Designing a nanobody against the endoribonuclease YbeY

The site on bacterial YbeY considered here poses a problem of mixed chemistry. Aromatic and aliphatic side chains lie beside several histidines and acidic residues, so a binder must cover nonpolar surface without depriving the neighboring polar groups of hydrogen-bond partners. The binder is a nanobody of 112 residues. All structures and outcomes are computed, with each change judged from a predicted complex rather than by measurement.

The target sequence is: MSDNTFSLSSTIAHYPTFPYREMKDAILGKKYELSVAFVGTARAQKLNVAYRQKTYVPNVLSFPLDDAHGEIYLCPEIAYPEAKDFNLTKDGYIAFLFIHGLLHLKGHDHGATMEALEQRYMKRFNIA

The starting nanobody is: EVQLVESGGGLVQAGGSLRLSCVASGIISDLDRMAWYRQPPGNERDWVATIHGSLTGYADSVKGRFTVSRDNAKNTLYLQMNSLEPEDTATYYCWDRSNSIWGQGTLVTVSS

A model of the two together, with the target as the first chain:
């Protein structure tokens, strides 16, 4: 009945409601095992230090564990203030960051192809 | 180490246009999370434009006149500035938010 190809956890009280599993399945496929965690600024920074040796507080981190497993960490506290710069709702920007992270896990590099896919999935999932 | 170098500044008359370039060198800026800021003479550094992946955003004072873009094949970020006004006179900086790296700036002077 249930599978274990998608898990979502949070160390913070509130995070946006989106069809995260459906978005993951659309981009990475149903068999890809993804763990998603919503975290506060302190934990986001610690992860960035530990895994990337960077001290800034990231709004999203994507870690490919192997070809079929990955992790995405999202930090709404740092992301929300940035949303207004893009004329997106706070929640819409979180969904963008999730799509962005999924495309990285799929193996895309930044550029025109990834940008087109970002906008295609934004439209597909009605992100604003 | 990533370095950012701005160019394209200069003296232009009001109503004119300029295109600024910001070339990334060294080990990777992929130009994903980038911004343009400007510092008018004697003032603080102000946000101008931001680009993240496919998303762009602009300060109200430049909307409709300025366009941020990039060419990843050339590792270059651009700022197209049209309908320039004397109030646009400033040193313009590019910023790689992901790597926390600033360029050294390029001066734009708009004469009336």
């Amino acid at each position: 009945m249930s599978d274990n190809t998608f898990s979502l956890s949070s160390t913070i009280a509130h995070y946006p409601t989106f069809p995260y599993r459906e978005m993951k399945d659309a981009i990475l496929g149903k068999k890809y095992e993804l763990s998603v965690a919503f975290v506060g600024t302190a934990r986001a920074q610690k992860l960035n230090v530990a895994y990337r040796q960077k001290t800034y507080v990231p709004n999203v981190l994507s870690f490919p564990l192997d070809d079929a497993h990955g992790e995405i960490y999202l930090c709404p506290e740092i992301a929300y203030p940035e949303a207004k710069d893009f004329n997106l709702t706070k929640d819409g920007y979180i969904a963008f960051l999730f799509i962005h992270g999924l495309l990285h896990l799929k193996g895309h590099d930044h550029g025109a192809t990834m940008e087109a896919l970002e906008q295609r999935y934004m439209k597909r999932f009605n992100i604003a | 180490e990533v370095q950012l170098v701005e160019s394209g500044g200069g003296l232009v008359q009001a109503g004119g246009s300029l295109r600024l370039s910001c070339v990334a060198s060294g080990i990777i800026s992929d130009l994903d999370r980038m911004a343009w800021y400007r510092q008018p003479p004697g003032n603080e550094r102000d946000w101008v434009a931001t680009i993240h992946g496919s998303l762009t955003g602009y300060a109200d004072s430049v909307k409709g006149r300025f366009t941020v873009s990039r060419d990843n094949a050339k590792n270059t970020l651009y700022l197209q500035m049209n309908s320039l006004e004397p109030e646009d006179t400033a040193t313009y900086y590019c910023w790689d938010r992901s790597n926390s790296i600033w360029g050294q700036g390029t001066l734009v002077t708009v004469s009336s």

Numbering runs sequentially along each chain and follows no antibody scheme. At the outset, the nanobody's first binding loop, CDR1, meets target His100 and His110. CDR2 lies against target Phe86, Leu88, Tyr93 and Phe96, and CDR3 reaches target Glu82 and Lys54. Each step changes the incumbent, the best nanobody so far, and is compared with it.

1. Ser54Ala, in CDR2, leaves predicted affinity about the same. The serine side chain hydrogen-bonds to target Glu118 and Gln119. Alanine gives up these bonds but keeps the backbone bond to Glu118 and the packing against both residues and Glu115, while binder Leu55 gains contact with target Met122. The hydroxyl appears dispensable, but the starting design remains the incumbent.

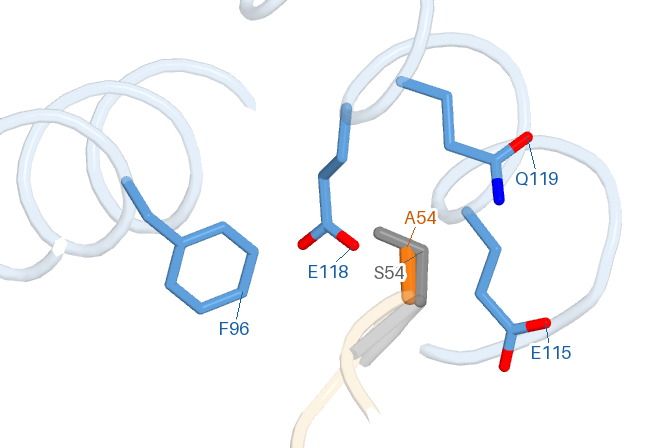
Ser54Ala near target Glu115, Glu118 and Gln119, with the old side chain in gray, the new one in orange and target residues in blue. Only one of the repeated predictions is pictured each time, with dashes for its possible hydrogen bonds; the text goes by what most predictions agree on, which may be fewer bonds.

2. Asp30Ser in CDR1, Ser54Ala and Gly57Met in CDR2, and Arg97His in CDR3 together make predicted binding far weaker. Binder Asp30 had hydrogen-bonded to target His110, and Arg97 had formed a salt bridge with target Glu82. The variant has no reliable pose, so its contacts cannot be read or the loss assigned to one change.

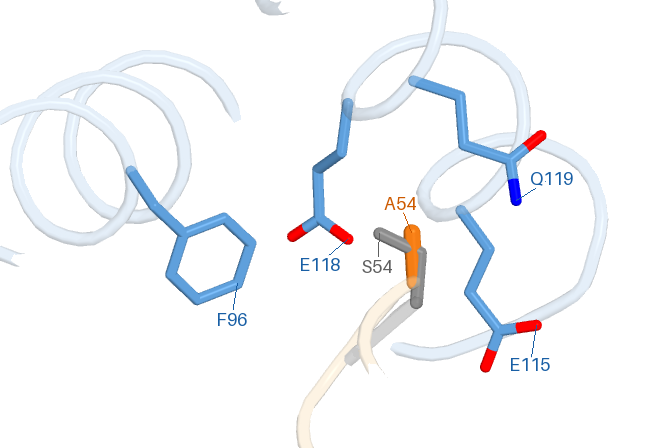
Ser54Ala with target Phe96, Glu115, Glu118 and Gln119.

3. With Gly57Ser alone, in CDR2, predicted affinity falls sharply, and again no dependable complex emerges. The glycine only grazes target Asp85 and Phe86, so lost contacts do not explain the result. This position may need a backbone conformation, or a close approach, that a side chain hinders.

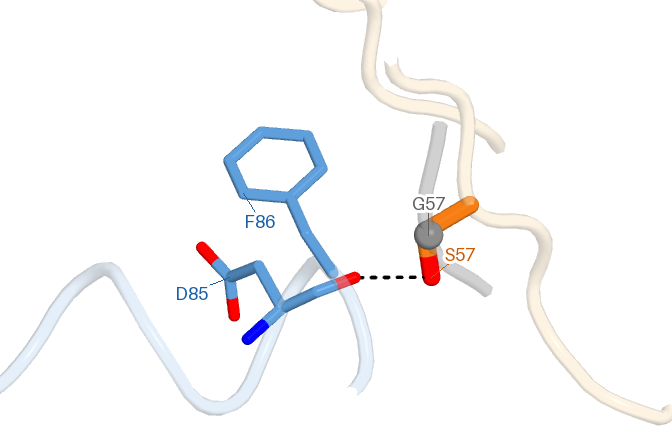
Gly57Ser beside target Asp85 and Phe86.

4. Asp30Ala, Leu31Glu and Arg33Val in CDR1, with His52Phe in CDR2, are computed to be strongly favorable. Binder Leu31 had no steady contact, whereas Glu31 hydrogen-bonds to target His100, His104 and His110, as suits a carboxylate among imidazoles. Meanwhile, binder positions 30 and 32 lose their histidine hydrogen bonds, although Ala30 still rests on His110.

   Binder Phe52 gives up the histidine's hydrogen bond to target Tyr93 but extends its packing from Phe86 and Phe96 to Tyr93, Leu97 and His100, a largely nonpolar setting. Val33 forfeits a salt bridge to target Glu82, and binder Thr50 gains a hydrogen bond to target Asp85. The four changes share the credit, and all enter the new incumbent.

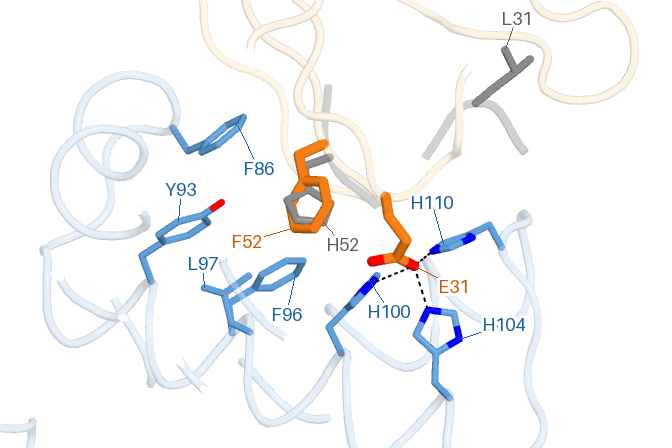
His52Phe and Leu31Glu with target Phe86, Tyr93, Phe96, Leu97, His100, His104 and His110.

5. Predicted affinity rises with Ser98Asn, in CDR3. Both residues lie against target Tyr56. The larger amide may cover the ring better, though the contacts show no clear cause. Asn98 is carried forward.

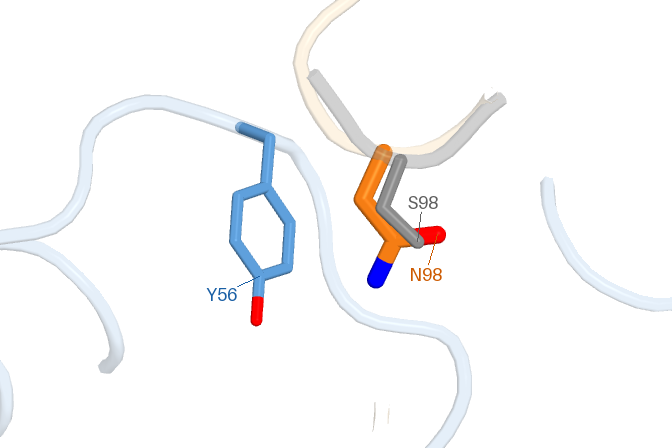
Ser98Asn beside target Tyr56.

6. Ala30Lys, in CDR1, is predicted to impair binding. Lysine keeps the contact with target His110 and adds a salt bridge to target Asp109. That ion pair may not repay the cost of desolvating and ordering a long, flexible side chain. Ala30 stays.

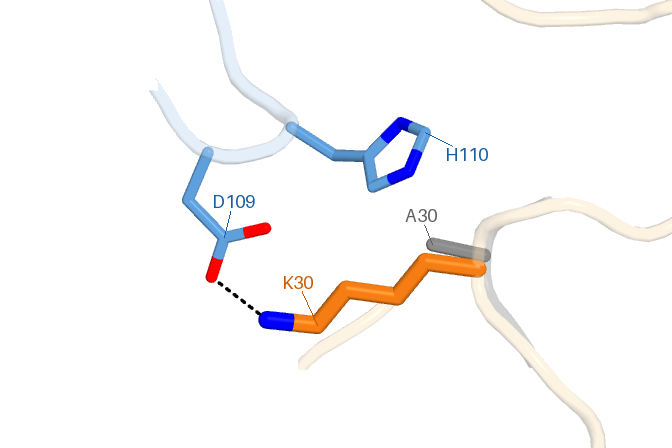
Ala30Lys with target Asp109 and His110.

7. Gly53Ala, in CDR2, makes predicted binding stronger. Glycine only brushes target Glu115 and Glu118, whereas alanine packs against target Phe96. The methyl group plausibly fills a small nonpolar gap and may also steady the loop. This variant becomes the incumbent.

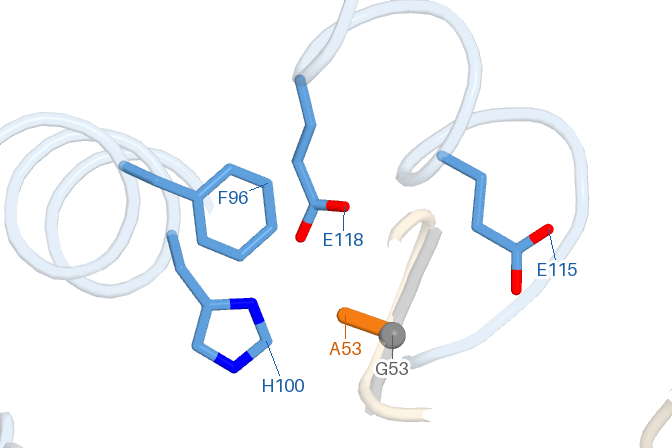
Gly53Ala among target Phe96, His100, Glu115 and Glu118.

8. Predicted affinity is lower with Glu31Thr, in CDR1. Threonine still touches target His100 and His110 but makes none of the glutamate's hydrogen bonds to the three histidines, and binder Phe52 loses contact with His100. A short, neutral side chain seems a poor substitute for the carboxylate, so Glu31 is retained.

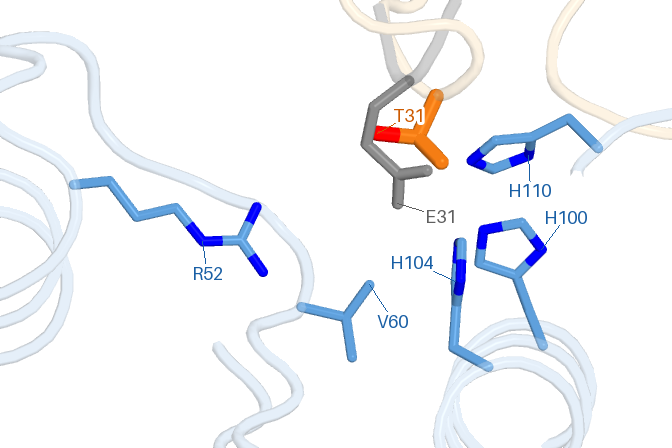
Glu31Thr with target His100, His104 and His110.

9. Ala30Val in CDR1, combined with Ser54Ala, Thr56Glu and Gly57Glu in CDR2, is computed to be very unfavorable. No trustworthy pose results. Binder Thr56 and Gly57 had lain at the edge of target Asp85 and Phe86, where added negative charge could be repelled. Losing Gly57 is also suspect after step 3, but neither cause is isolated.

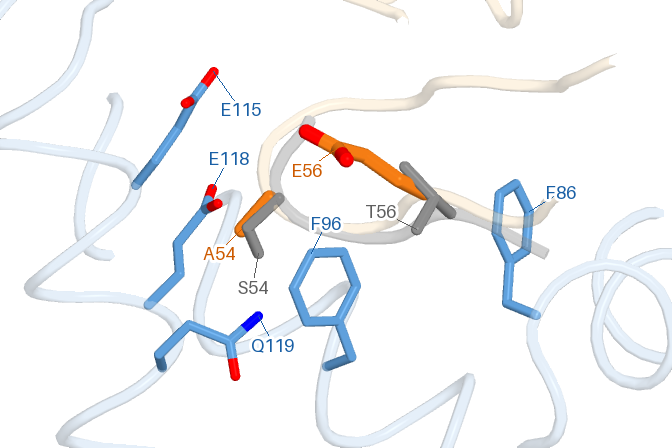
Ser54Ala and Thr56Glu with target Phe86, Phe96, Glu115, Glu118 and Gln119.

10. Ala30Val by itself has no clear effect on predicted affinity, and the incumbent stands. Valine lacks alanine's steady contact with target His110, and binder Glu31 loses its histidine hydrogen bonds, while framework Arg70 picks up a salt bridge to target Glu115. The gain may offset the losses, but the result cautions against reading affinity from any one set of bonds.

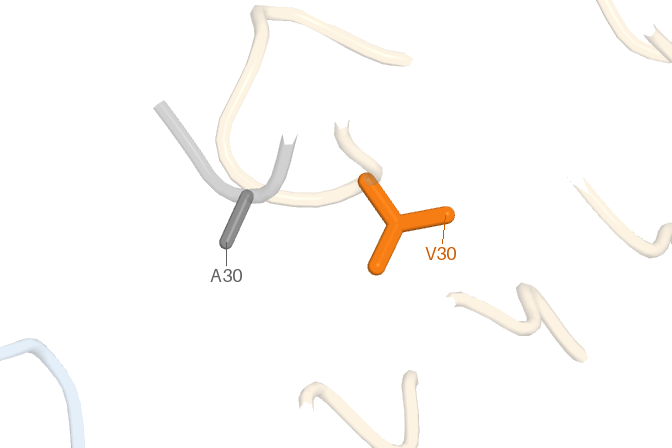
Ala30Val, with the old binder laid onto the new pose and no target residue close enough to be drawn.

11. Predicted affinity falls steeply when Ser29Arg in CDR1 accompanies Ile51Arg, Leu55Tyr and Tyr58Phe in CDR2. Binder positions 29 and 58 remain peripheral, and Arg51 and Arg70 form salt bridges to target Glu115. Tyr55 hydrogen-bonds to target Gln119 but lacks the leucine's contact with Tyr93, and binder Glu31 loses its bond to target His100. The new polar contacts may come at the price of a poorer fit, and the set is discarded.

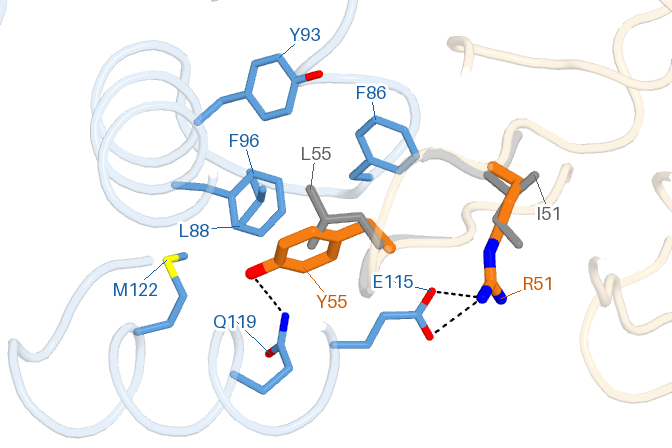
Leu55Tyr and Ile51Arg with target Phe86, Leu88, Tyr93, Phe96, Glu115 and Gln119.

12. Glu31Leu and Asp32Leu in CDR1, with Ile51Leu and Ala53Leu in CDR2, are predicted to impair binding severely. Binder Leu32 gains packing on target Tyr56 and Leu51 stays marginal, but Leu31 cannot hydrogen-bond to the histidines. Leu53 reaches target His100 as well as Phe96, while binder Phe52 loses His100 and Ser54 loses its packing and backbone bond to target Glu118. Crowding at position 53 may compound the loss of the carboxylate.

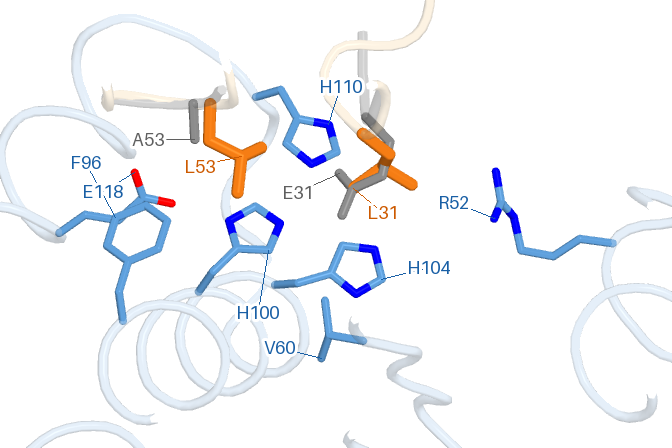
Glu31Leu and Ala53Leu with target Phe96, His100, His104, His110 and Glu118.

13. Four changes in CDR2, Thr50Arg, Phe52Tyr, Ala53Asn and Leu55Ile, give much lower predicted affinity. Several contacts are new: binder Arg50 forms a salt bridge with target Asp85, Asn53 hydrogen-bonds to target Glu118, and Ile55 reaches target Met122. However, Tyr52 lacks the phenylalanine's contacts with target Tyr93 and His100, and Asn53 leaves Phe96. The added interactions apparently cannot make up for disturbed aromatic packing, though no single change can be blamed.

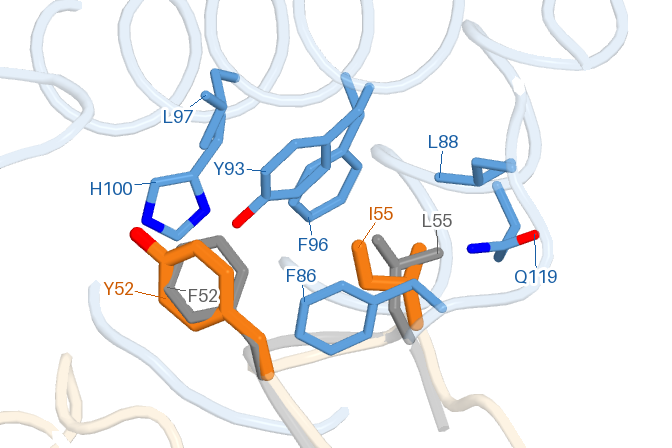
Phe52Tyr and Leu55Ile with target Phe86, Leu88, Tyr93, Phe96, Leu97 and His100.

14. Phe52Ser, in CDR2, greatly weakens predicted binding. The ring had touched target Phe86, Tyr93, Phe96, Leu97 and His100, and serine keeps only Phe86. Binder Ser54 also loses packing on target Glu118 and Gln119 and its backbone bond to Glu118. This single change suggests that the ring both fills a nonpolar pocket and seats the rest of the loop.

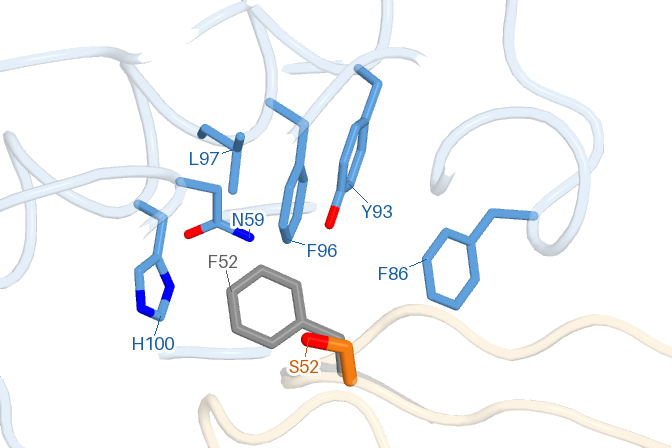
Phe52Ser among target Phe86, Tyr93, Phe96, Leu97 and His100.

15. With Thr50Tyr, in CDR2, predicted affinity is far lower. Tyrosine still lies against target Asp85 and Phe86, but the threonine's hydrogen bond to Asp85 disappears, as does the contact between framework Trp47 and that aspartate. The ring is probably too bulky for a place where a short hydroxyl-bearing side chain fits.

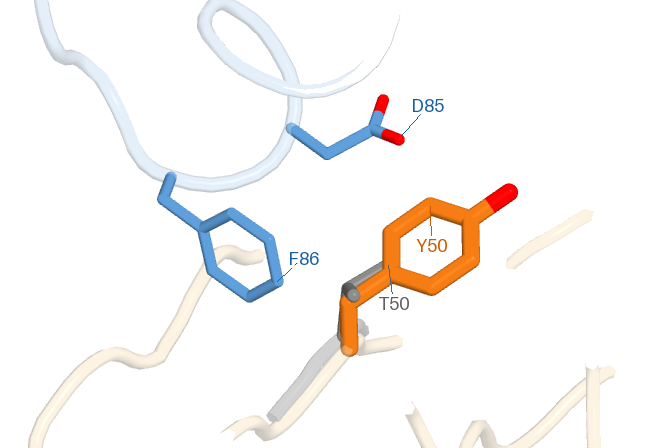
Thr50Tyr beside target Asp85 and Phe86.

16. Ala30Asp, which restores the original CDR1 residue, is computed to be unfavorable. In place of alanine's contact with target His110, aspartate touches His100 and hydrogen-bonds to His104, but it also approaches the like charge of target Glu118. Binder Glu31 loses His110, and Phe52 loses His100. A second carboxylate here may compete with Glu31 while incurring repulsion, and alanine is kept.

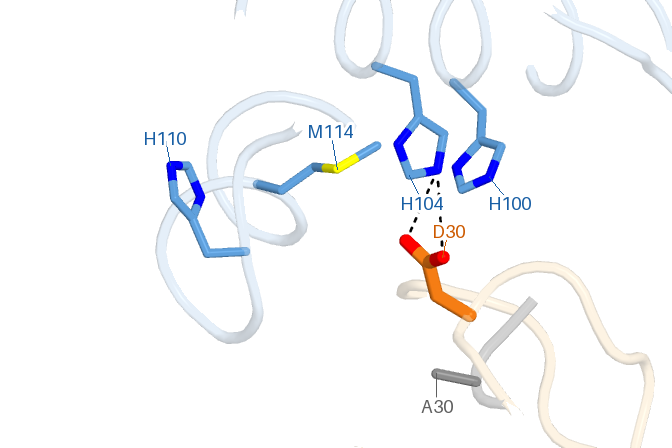
Ala30Asp with target His100, His104 and His110.

17. Predicted binding is much weaker after Ser29Leu in CDR1 and Phe52Trp, Thr56Arg and Gly57Tyr in CDR2. Binder Leu29 makes no steady contact, and Trp52 keeps all the phenylalanine's partners. Arg56 pairs with target Glu115, and Tyr57 packs on target Asp85, Phe86 and Asn87. Binder Glu31, however, trades its histidine hydrogen bonds for salt bridges to target Arg52 and Lys54. The added bulk may shift the nanobody, and the loss of Gly57 again confounds the comparison.

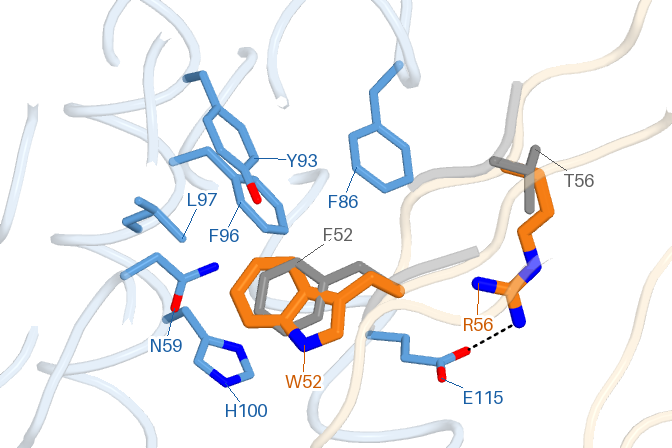
Phe52Trp and Thr56Arg with target Phe86, Tyr93, Phe96, Leu97, His100 and Glu115.

18. Ser29Trp in CDR1, Ile51Met and Phe52Arg in CDR2, and Arg97Val in CDR3 bring a large fall in predicted affinity. Binder Trp29 and Met51 contribute little contact. The new arginine bonds to target Asn59, Glu82 and Tyr93 but keeps only Phe86 of the ring's packing partners, and Val97 loses the salt bridge to Glu82. Binder Trp47 and Thr50 also lose interactions with target Asp85, and Ala53 leaves target Phe96. Emptying the nonpolar pocket is a likely contributor, as in step 14.

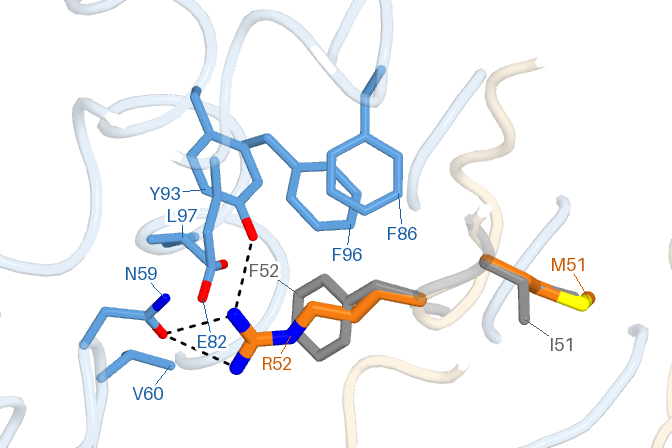
Phe52Arg and Ile51Met with target Asn59, Glu82, Phe86, Tyr93, Phe96 and Leu97.

The best design overall is the incumbent from step 7, which carries Asp30Ala, Leu31Glu, Arg33Val, His52Phe, Gly53Ala and Ser98Asn. Its interface is modelled with confidence, and its predicted affinity is far higher than that of the starting nanobody.

The final sequence is: EVQLVESGGGLVQAGGSLRLSCVASGIISAEDVMAWYRQPPGNERDWVATIFASLTGYADSVKGRFTVSRDNAKNTLYLQMNSLEPEDTATYYCWDRNNSIWGQGTLVTVSS

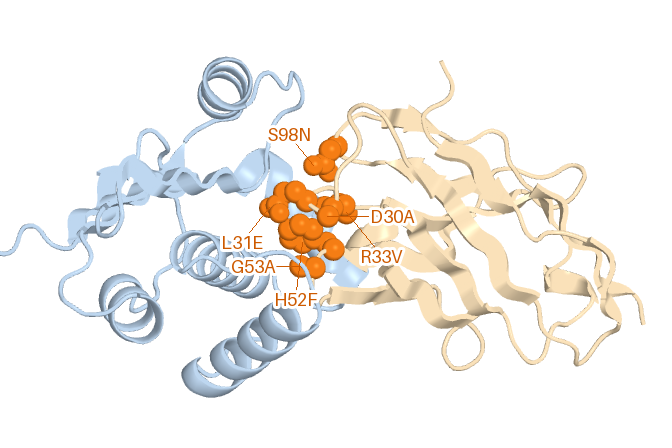
The whole final complex, with the target in pale blue, the binder in pale orange and the side chains that differ from the start as orange spheres.

The predictions favor a binder that matches each part of this site with its own chemistry. The target patch of Phe86, Leu88, Tyr93, Phe96 and Leu97 is best served by phenylalanine at binder position 52, flanked by a small alanine at 53 and leucine at 55. Target His100, His104 and His110 favor glutamate at binder position 31, with a small, uncharged neighbor at 30. Around this core, binder Thr50 supplies a compact hydrogen-bond donor for target Asp85, and Asn98 rests on target Tyr56. Binder Arg97 pairs with target Glu82, although its value is never tested alone, and Ser54 meets target Glu118 and Gln119, where alanine does about as well.

The predictions argue against replacing binder Gly57, putting bulk at position 50, charging position 30, or placing a small or charged side chain at 52. They also give no support to adding salt bridges at the rim when the aromatic packing or the histidine contacts suffer in exchange.